A minibinder against a DtxR-family repressor from Sharpea

A tyrosine sits on a helix of this target, offering a ring to pack against and a hydroxyl for hydrogen bonding. Nearby lie two methionines, with charged residues around the edges of the site. The protein is a metal-dependent repressor of the DtxR family from Sharpea, possibly just one domain of it. The structures and binding effects that follow, however plausible, were computed and not measured.

Here is the target: MEERHLTESEEDYLESVLMITKEKGVCHSVDIVNHLQHRKSSVSVALSKLEEKGYLRKEGRDIILSDAGMKAAMHVYERHLFFKNTLMELGIDENQAEEEACAIEHDISDDTFRRIQARVQELRGEQ

And here is the starting binder, 64 residues long: MIEVKIYKIKDGWRRFTARLDGEDRTAIGRLIRKKDGDYVRLVIFDPNDNIIIDDKEFKVEEVQ

Here is the predicted structure of the unmutated complex.
Amino acid sequence: MEERHLTESEEDYLESVLMITKEKGVCHSVDIVNHLQHRKSSVSVALSKLEEKGYLRKEGRDIILSDAGMKAAMHVYERHLFFKNTLMELGIDENQAEEEACAIEHDISDDTFRRIQARVQELRGEQ
Amino acid sequence: MIEVKIYKIKDGWRRFTARLDGEDRTAIGRLIRKKDGDYVRLVIFDPNDNIIIDDKEFKVEEVQ
Repeated sequence: MEERHLTESEEDYLESVLMITKEKGVCHSVDIVNHLQHRKSSVSVALSKLEEKGYLRKEGRDIILSDAGMKAAMHVYERHLFFKNTLMELGIDENQAEEEACAIEHDISDDTFRRIQARVQELRGEQ
Repeated sequence: MIEVKIYKIKDGWRRFTARLDGEDRTAIGRLIRKKDGDYVRLVIFDPNDNIIIDDKEFKVEEVQ
């Protein structure tokens, strides 16, 4: 059994930075507070730890992903996107699919996710 | 054809607007400096936030 380099919470922070940057053009700590609904002090501590680990840096108020941070954020985002799109294909509206994708994307192992993804692609005729 | 306007860019992954076949798309990218010129690595999204180009490198050409 191997421990992950990043916790699920840390992955949520990195994904939030990516999503906020995509939506607003720049990510500030207050945006993360609003996005994750975590306490300001908790956000501050998490960002400092992620910066120390080399996943992001602070440039004034701007929070900028490193290459490692981008890779980690995209990995989480890919899972989010997969579940959201799959739920929408089942007829679930976009807002509900978004909410439910966010709720489930961390509850499965990477191995389980890969198996689900592969099976869904096979059933769609995708290879 | 992909067109991205770069006026001045700081290091790190940042948002851009990419024009893809005449349509503006949200992109996230970073500048890469090489011996033969500047490149940008881009992830480009469609209007539904699906990834249409994933981490692809493009050479930067200035337009004056």

In the starting model, the binder's I28, V43, F45 and I51 covered a largely nonpolar patch that included the target's M70, M74, that tyrosine, Y77, and the stem of K22. Every swap was made in the binder, on the best design so far.

We began with K10S/W13Y/R41S/K59P. The binder's K10 had formed a salt bridge with the target's E59, while W13 packed against L65 and M70 and hydrogen-bonded to D67 and the L65 backbone. R41 only grazed D67, and K59 had no lasting contact. Now, when it came to this variant, predicted binding got worse. The model could not place the binder with confidence. A smaller ring or a proline in a strand might have hurt, but the swaps could not be separated.

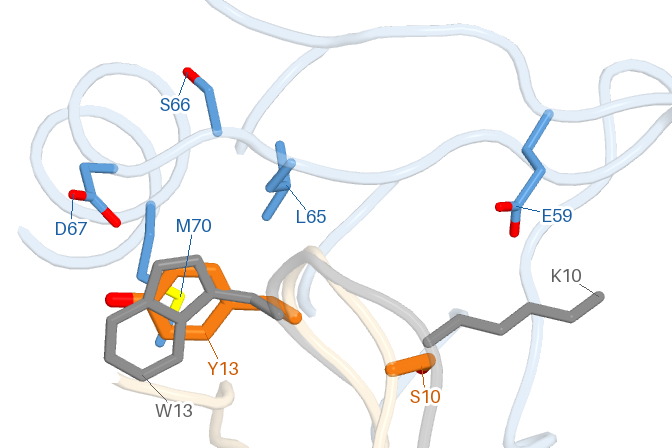
W13Y and K10S near the target's E59, L65, D67 and M70, with old side chains gray, new ones orange and target residues blue. Only one of the repeated predictions is pictured each time, with dashes for its possible hydrogen bonds; the text goes by what most predictions agree on, which may be fewer bonds.

K56→E reversed a charge on the binder's fourth strand, where the lysine had no regular partner on the target. The swap appeared beneficial to predicted binding, and it was carried forward. The glutamate found no partner either, and the binder's R30 stopped packing against the target's D67, so the contacts did not explain the gain.

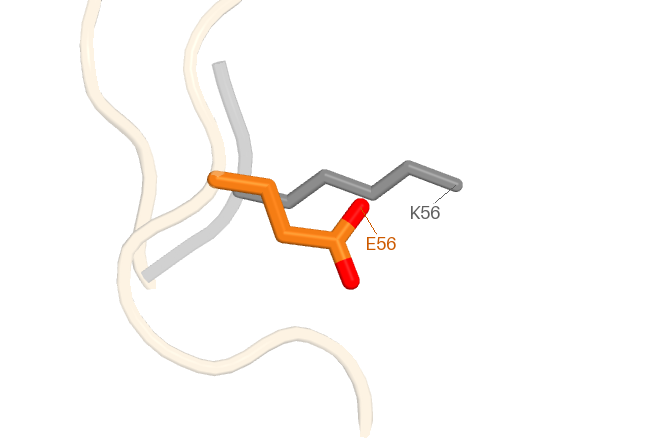
K56→E, with no target residue close enough to draw.

K5D/G12A/D49G/E61S changed four loop positions. The binder's D49 had packed against and salt-bridged the target's K22, with a backbone hydrogen bond to Y77. G12 brushed R57, I64 and L65, while K5 and E61 had no steady contacts. The thing to know about this set is that it greatly strengthened the modelled interaction, giving a new best design so far. G49 kept the bond to Y77, and the binder's R14 added the target's D62 to its salt bridge with E59. Meanwhile the binder's K10 lost its salt bridge, and D11 and W13 their backbone bonds. Glycine may have eased a loop turn, though no swap could be credited alone.

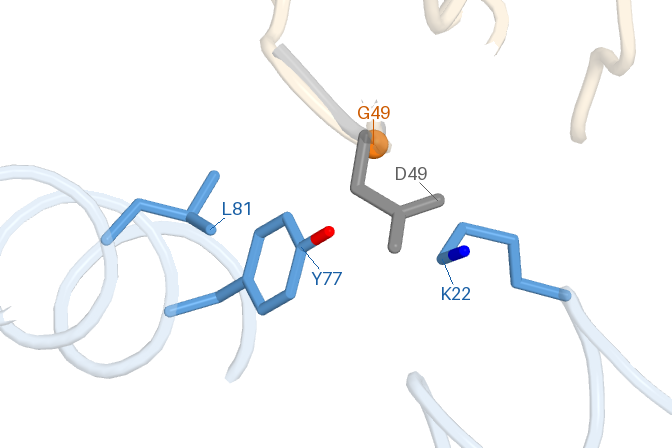
D49→G beside the target's K22, Y77 and L81.

D54→Y replaced an aspartate on the binder's fourth strand that lay near a like charge, the target's E78. When it came to predicted binding, things stayed about where they were, and D54 was retained. The tyrosine packed against M74 and E78 and hydrogen-bonded to E78. Those attractive contacts perhaps sat too near the rim to matter.

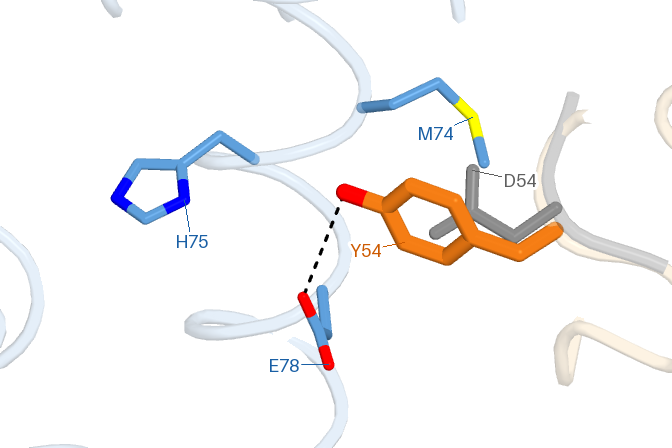
D54→Y with the target's M74, H75 and E78.

N50→F put a ring in the binder loop where asparagine had hydrogen-bonded to the target's N85. It appeared severely detrimental to predicted binding. Phenylalanine rested against N85 but could not replace the bond. Across the interface, the binder's I28 came off the target's T21 and M70, suggesting that the bulkier residue had shifted the fit.

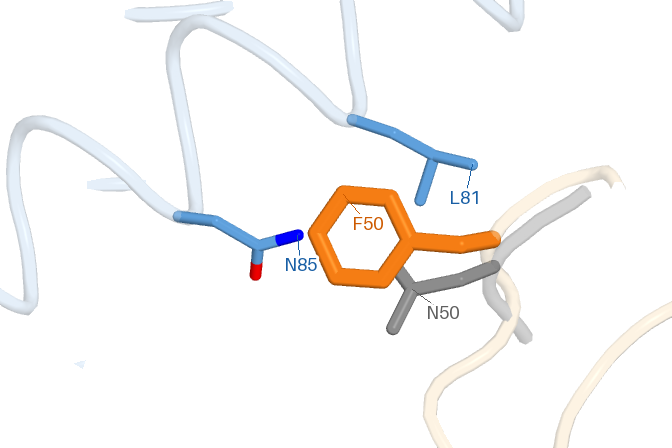
N50→F with the target's L81 and N85.

K35→E reversed the charge of a binder loop residue with no sustained target contact. The thing to know about it is that it left the computed interaction essentially alone, so the lysine stayed. The glutamate likewise remained unengaged.

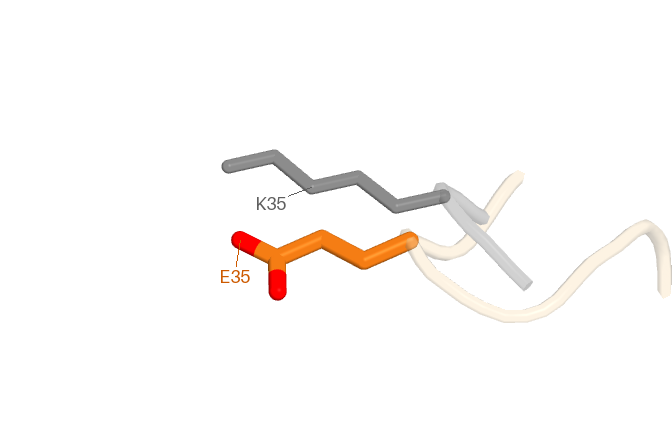
K35→E, with no target residue in drawing range.

R33→E reversed a charge on the binder's second strand, also without a steady target partner. Now, here predicted binding got much worse. E33 made no lasting contact, and the target's T21 traded the binder's I28 for R15. That hardly explained the drop; the arginine may have supported the binder's own fold.

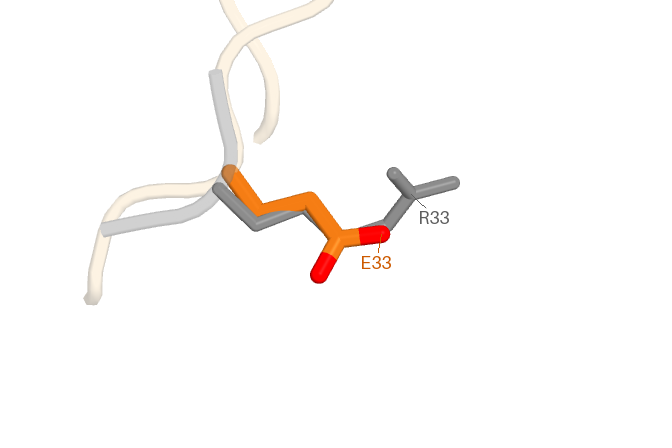
R33→E, with no target residue near enough to show.

I51→G removed a binder side chain that lay against the target's M74, Y77 and E78. This appeared highly detrimental in the prediction. Glycine only skimmed Y77 and L81, the binder's I52 moved onto M74 and Y77, and G49 lost its bond to Y77. The isoleucine had probably both covered this surface and held its loop in register.

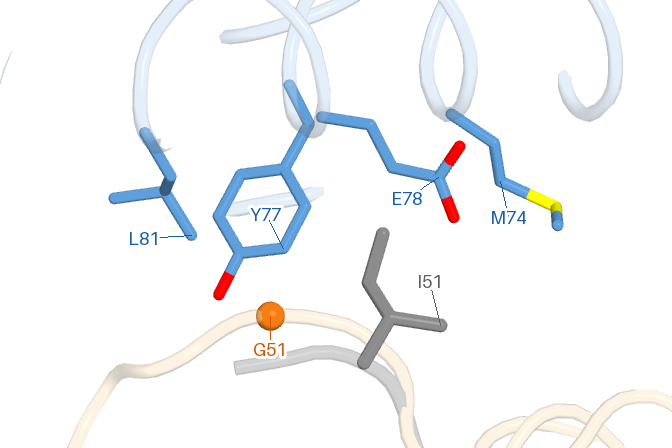
I51→G with the target's M74, Y77, E78 and L81.

R14P/I28M/R41M/F45W touched all three of the binder's contacting strands at the center of its sheet. R14 had salt-bridged the target's E59 and D62, and R41 its D67. I28 had packed against T21, K22 and M70, and F45 against K22 and Y77. The thing to know about this combination is that it sharply weakened the predicted interaction. No reliable binding arrangement emerged. Lost charges, a strand proline and reshaped packing were all plausible causes.

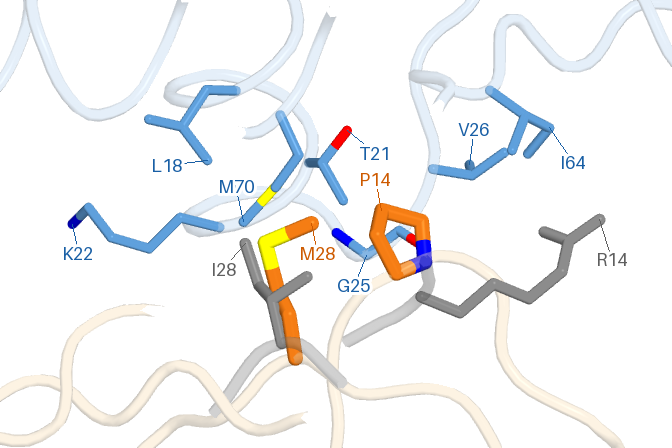
I28M and R14P, laid onto the earlier design's pose, near the target's T21, K22, I64 and M70.

Next came D11F/R15A/R30Y/D54S. The binder's R15 had hydrogen-bonded to the backbone of the target's K22 and E23 and packed against K22 and G25. R30 had salt-bridged D67, D54 lay near E78, and D11 had no steady partner. When it came to this variant, computed binding got far worse. A15 touched T21 and G25 without hydrogen bonds, while F11, Y30 and S54 merely grazed the target. Arginine suits the exposed carbonyls at a helix end, so losing R15 may have contributed, as may losing R30's salt bridge.

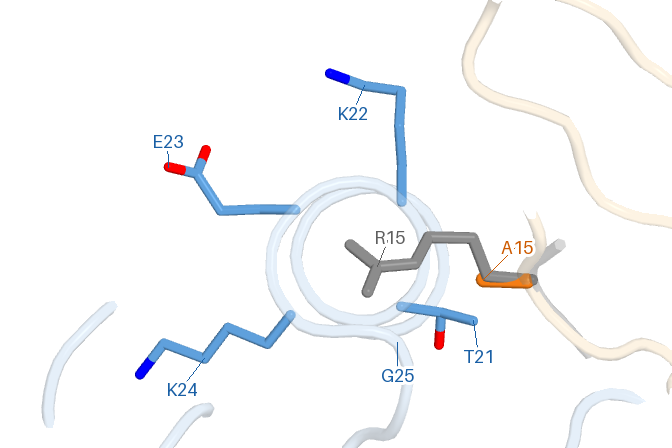
R15→A beside the target's T21 through G25.

R14H/R15Y/V43Y/I51F put rings at four binder positions. R14 had held the target's E59 and D62, R15 the helix end at K22 and E23, V43 the two methionines, and I51 the surface around Y77. The set appeared strongly detrimental to modelled binding. H14 lost both salt bridges, and Y15 kept only its contact with G25. Y43 and F51 still packed against the patch, which apparently could not make up for the polar losses, though their bulk may also have hurt.

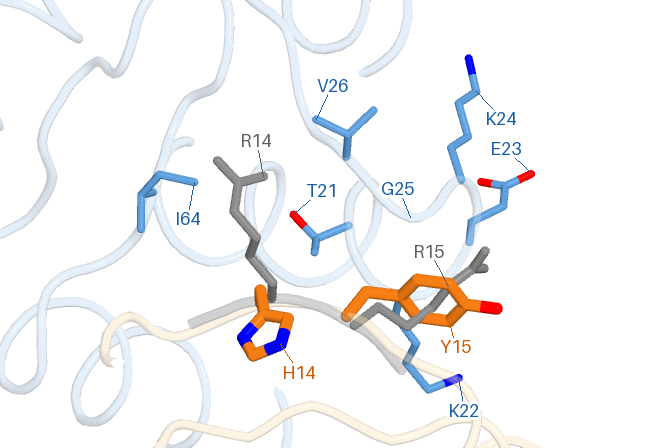
R15Y and R14H near the target's T21 through V26 and I64.

In D11E/R14A/R30H/N50T, the binder's D11 had been unengaged, R14 and R30 had paired with the target's E59, D62 and D67, and N50 had bonded to N85. The thing to know here is that the predicted interaction weakened greatly. The binder's placement became uncertain, possibly because several polar anchors changed at once.

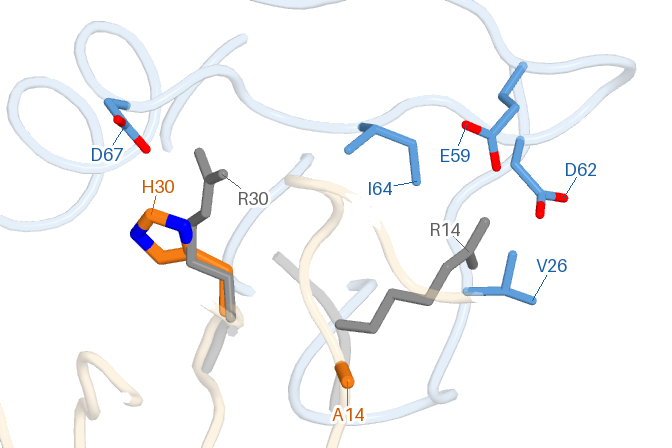
R14A and R30H, laid onto the earlier design's pose, near the target's E59, D62 and D67.

F45→A trimmed the ring on the binder's third strand that packed against the target's K22 and Y77. Now, with this single swap, predicted binding got far worse. The model offered no trustworthy complex. A methyl group presumably could not fill the space between the lysine stem and the tyrosine ring.

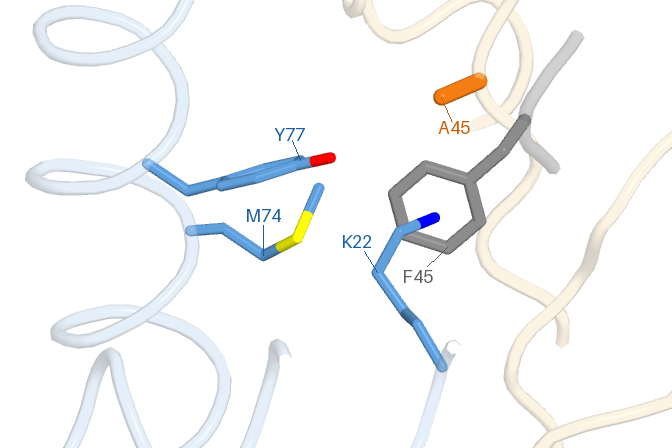
F45→A with the target's K22, M74 and Y77.

R41→H, on the same strand, replaced an arginine that salt-bridged the target's D67. It appeared very detrimental to computed binding. Histidine made no steady contact, and the binder's I51 slipped off E78. Being shorter and mostly uncharged, histidine was probably a poor partner for the aspartate.

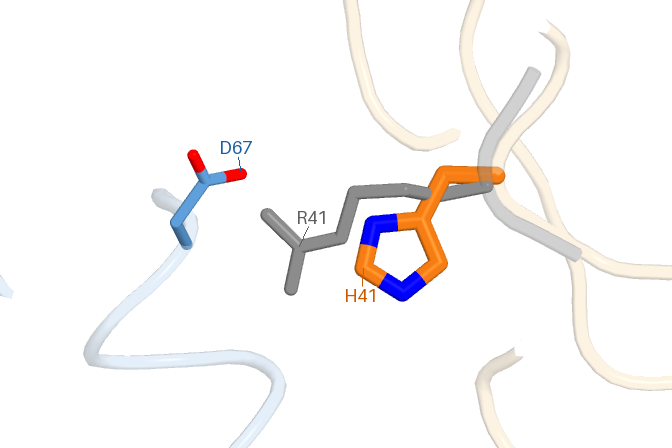
R41→H with the target's D67.

I9L/W13Y/G49D/D54Y included a return to the starting aspartate at binder position 49. I9 had no lasting contact, W13 had bonded to the target's D67 and packed against M70, G49 had bonded to Y77, and D54 lay near E78. The thing to know about this variant is that it weakened the predicted interaction. Y13 kept both partners, but D49's backbone bonded to N85 instead, and Y54 made no steady contact. The binder's R15 lost K22, and R41 lost D67. These losses seemed to outweigh new contacts from D11, A12 and R14, without implicating any one swap.

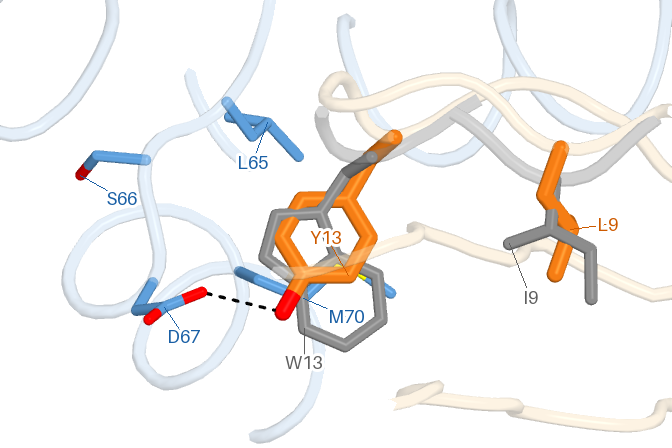
W13Y and I9L near the target's L65, S66, D67 and M70.

D54→E lengthened the binder's acidic side chain near the target's E78. When it came to this swap, predicted binding got worse. The like charges remained close, and the extra reach may have increased their repulsion, although removing the charge with tyrosine had brought no gain.

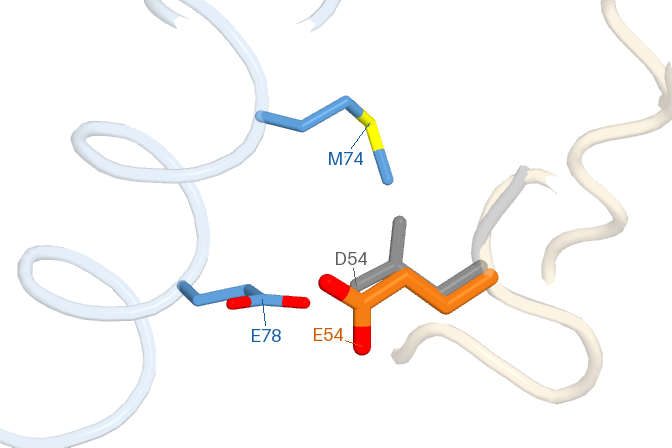
D54→E with the target's M74 and E78.

The best design overall therefore carried K5D/G12A/D49G/K56E/E61S. It was predicted to bind far better than the start, with a confidently modelled interface.

Its sequence was: MIEVDIYKIKDAWRRFTARLDGEDRTAIGRLIRKKDGDYVRLVIFDPNGNIIIDDEEFKVSEVQ

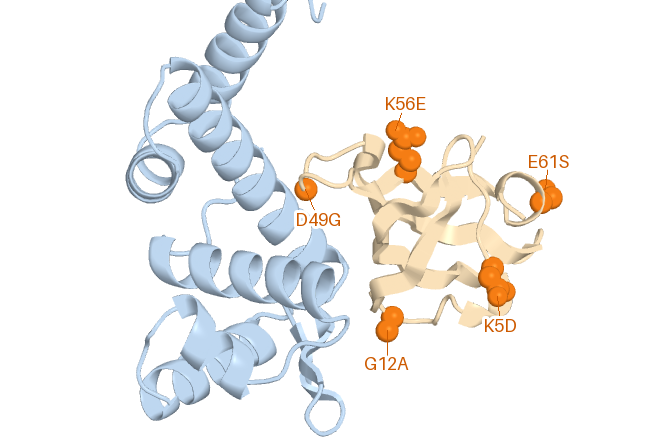
The final complex, with the target pale blue, the binder pale orange and the side chains that differ from the start as orange spheres.

So what does this target want? The predictions favor a nonpolar center, with an aromatic ring at binder position 45 against the target's K22 and Y77, and a branched side chain at 51 over M74 and Y77. I28, V43 and W13 completed the cover around M70, though none was tested alone. Around that center, they favor arginine at binder position 41 for the target's D67 and a small hydrogen-bonding residue at 50 for N85. Arginines at 14, 15 and 30, facing the target's E59 and D62, its helix end and D67 respectively, also look worth keeping, as does glycine at 49, though that evidence came only from combined swaps.

The predictions argue against hollowing out binder positions 45 or 51, putting a bulky ring at 50, or lengthening the acid at 54. Away from the interface, they favor glutamate at 56 but arginine at 33, so even a residue that touches nothing on the target needs checking before its charge is reversed.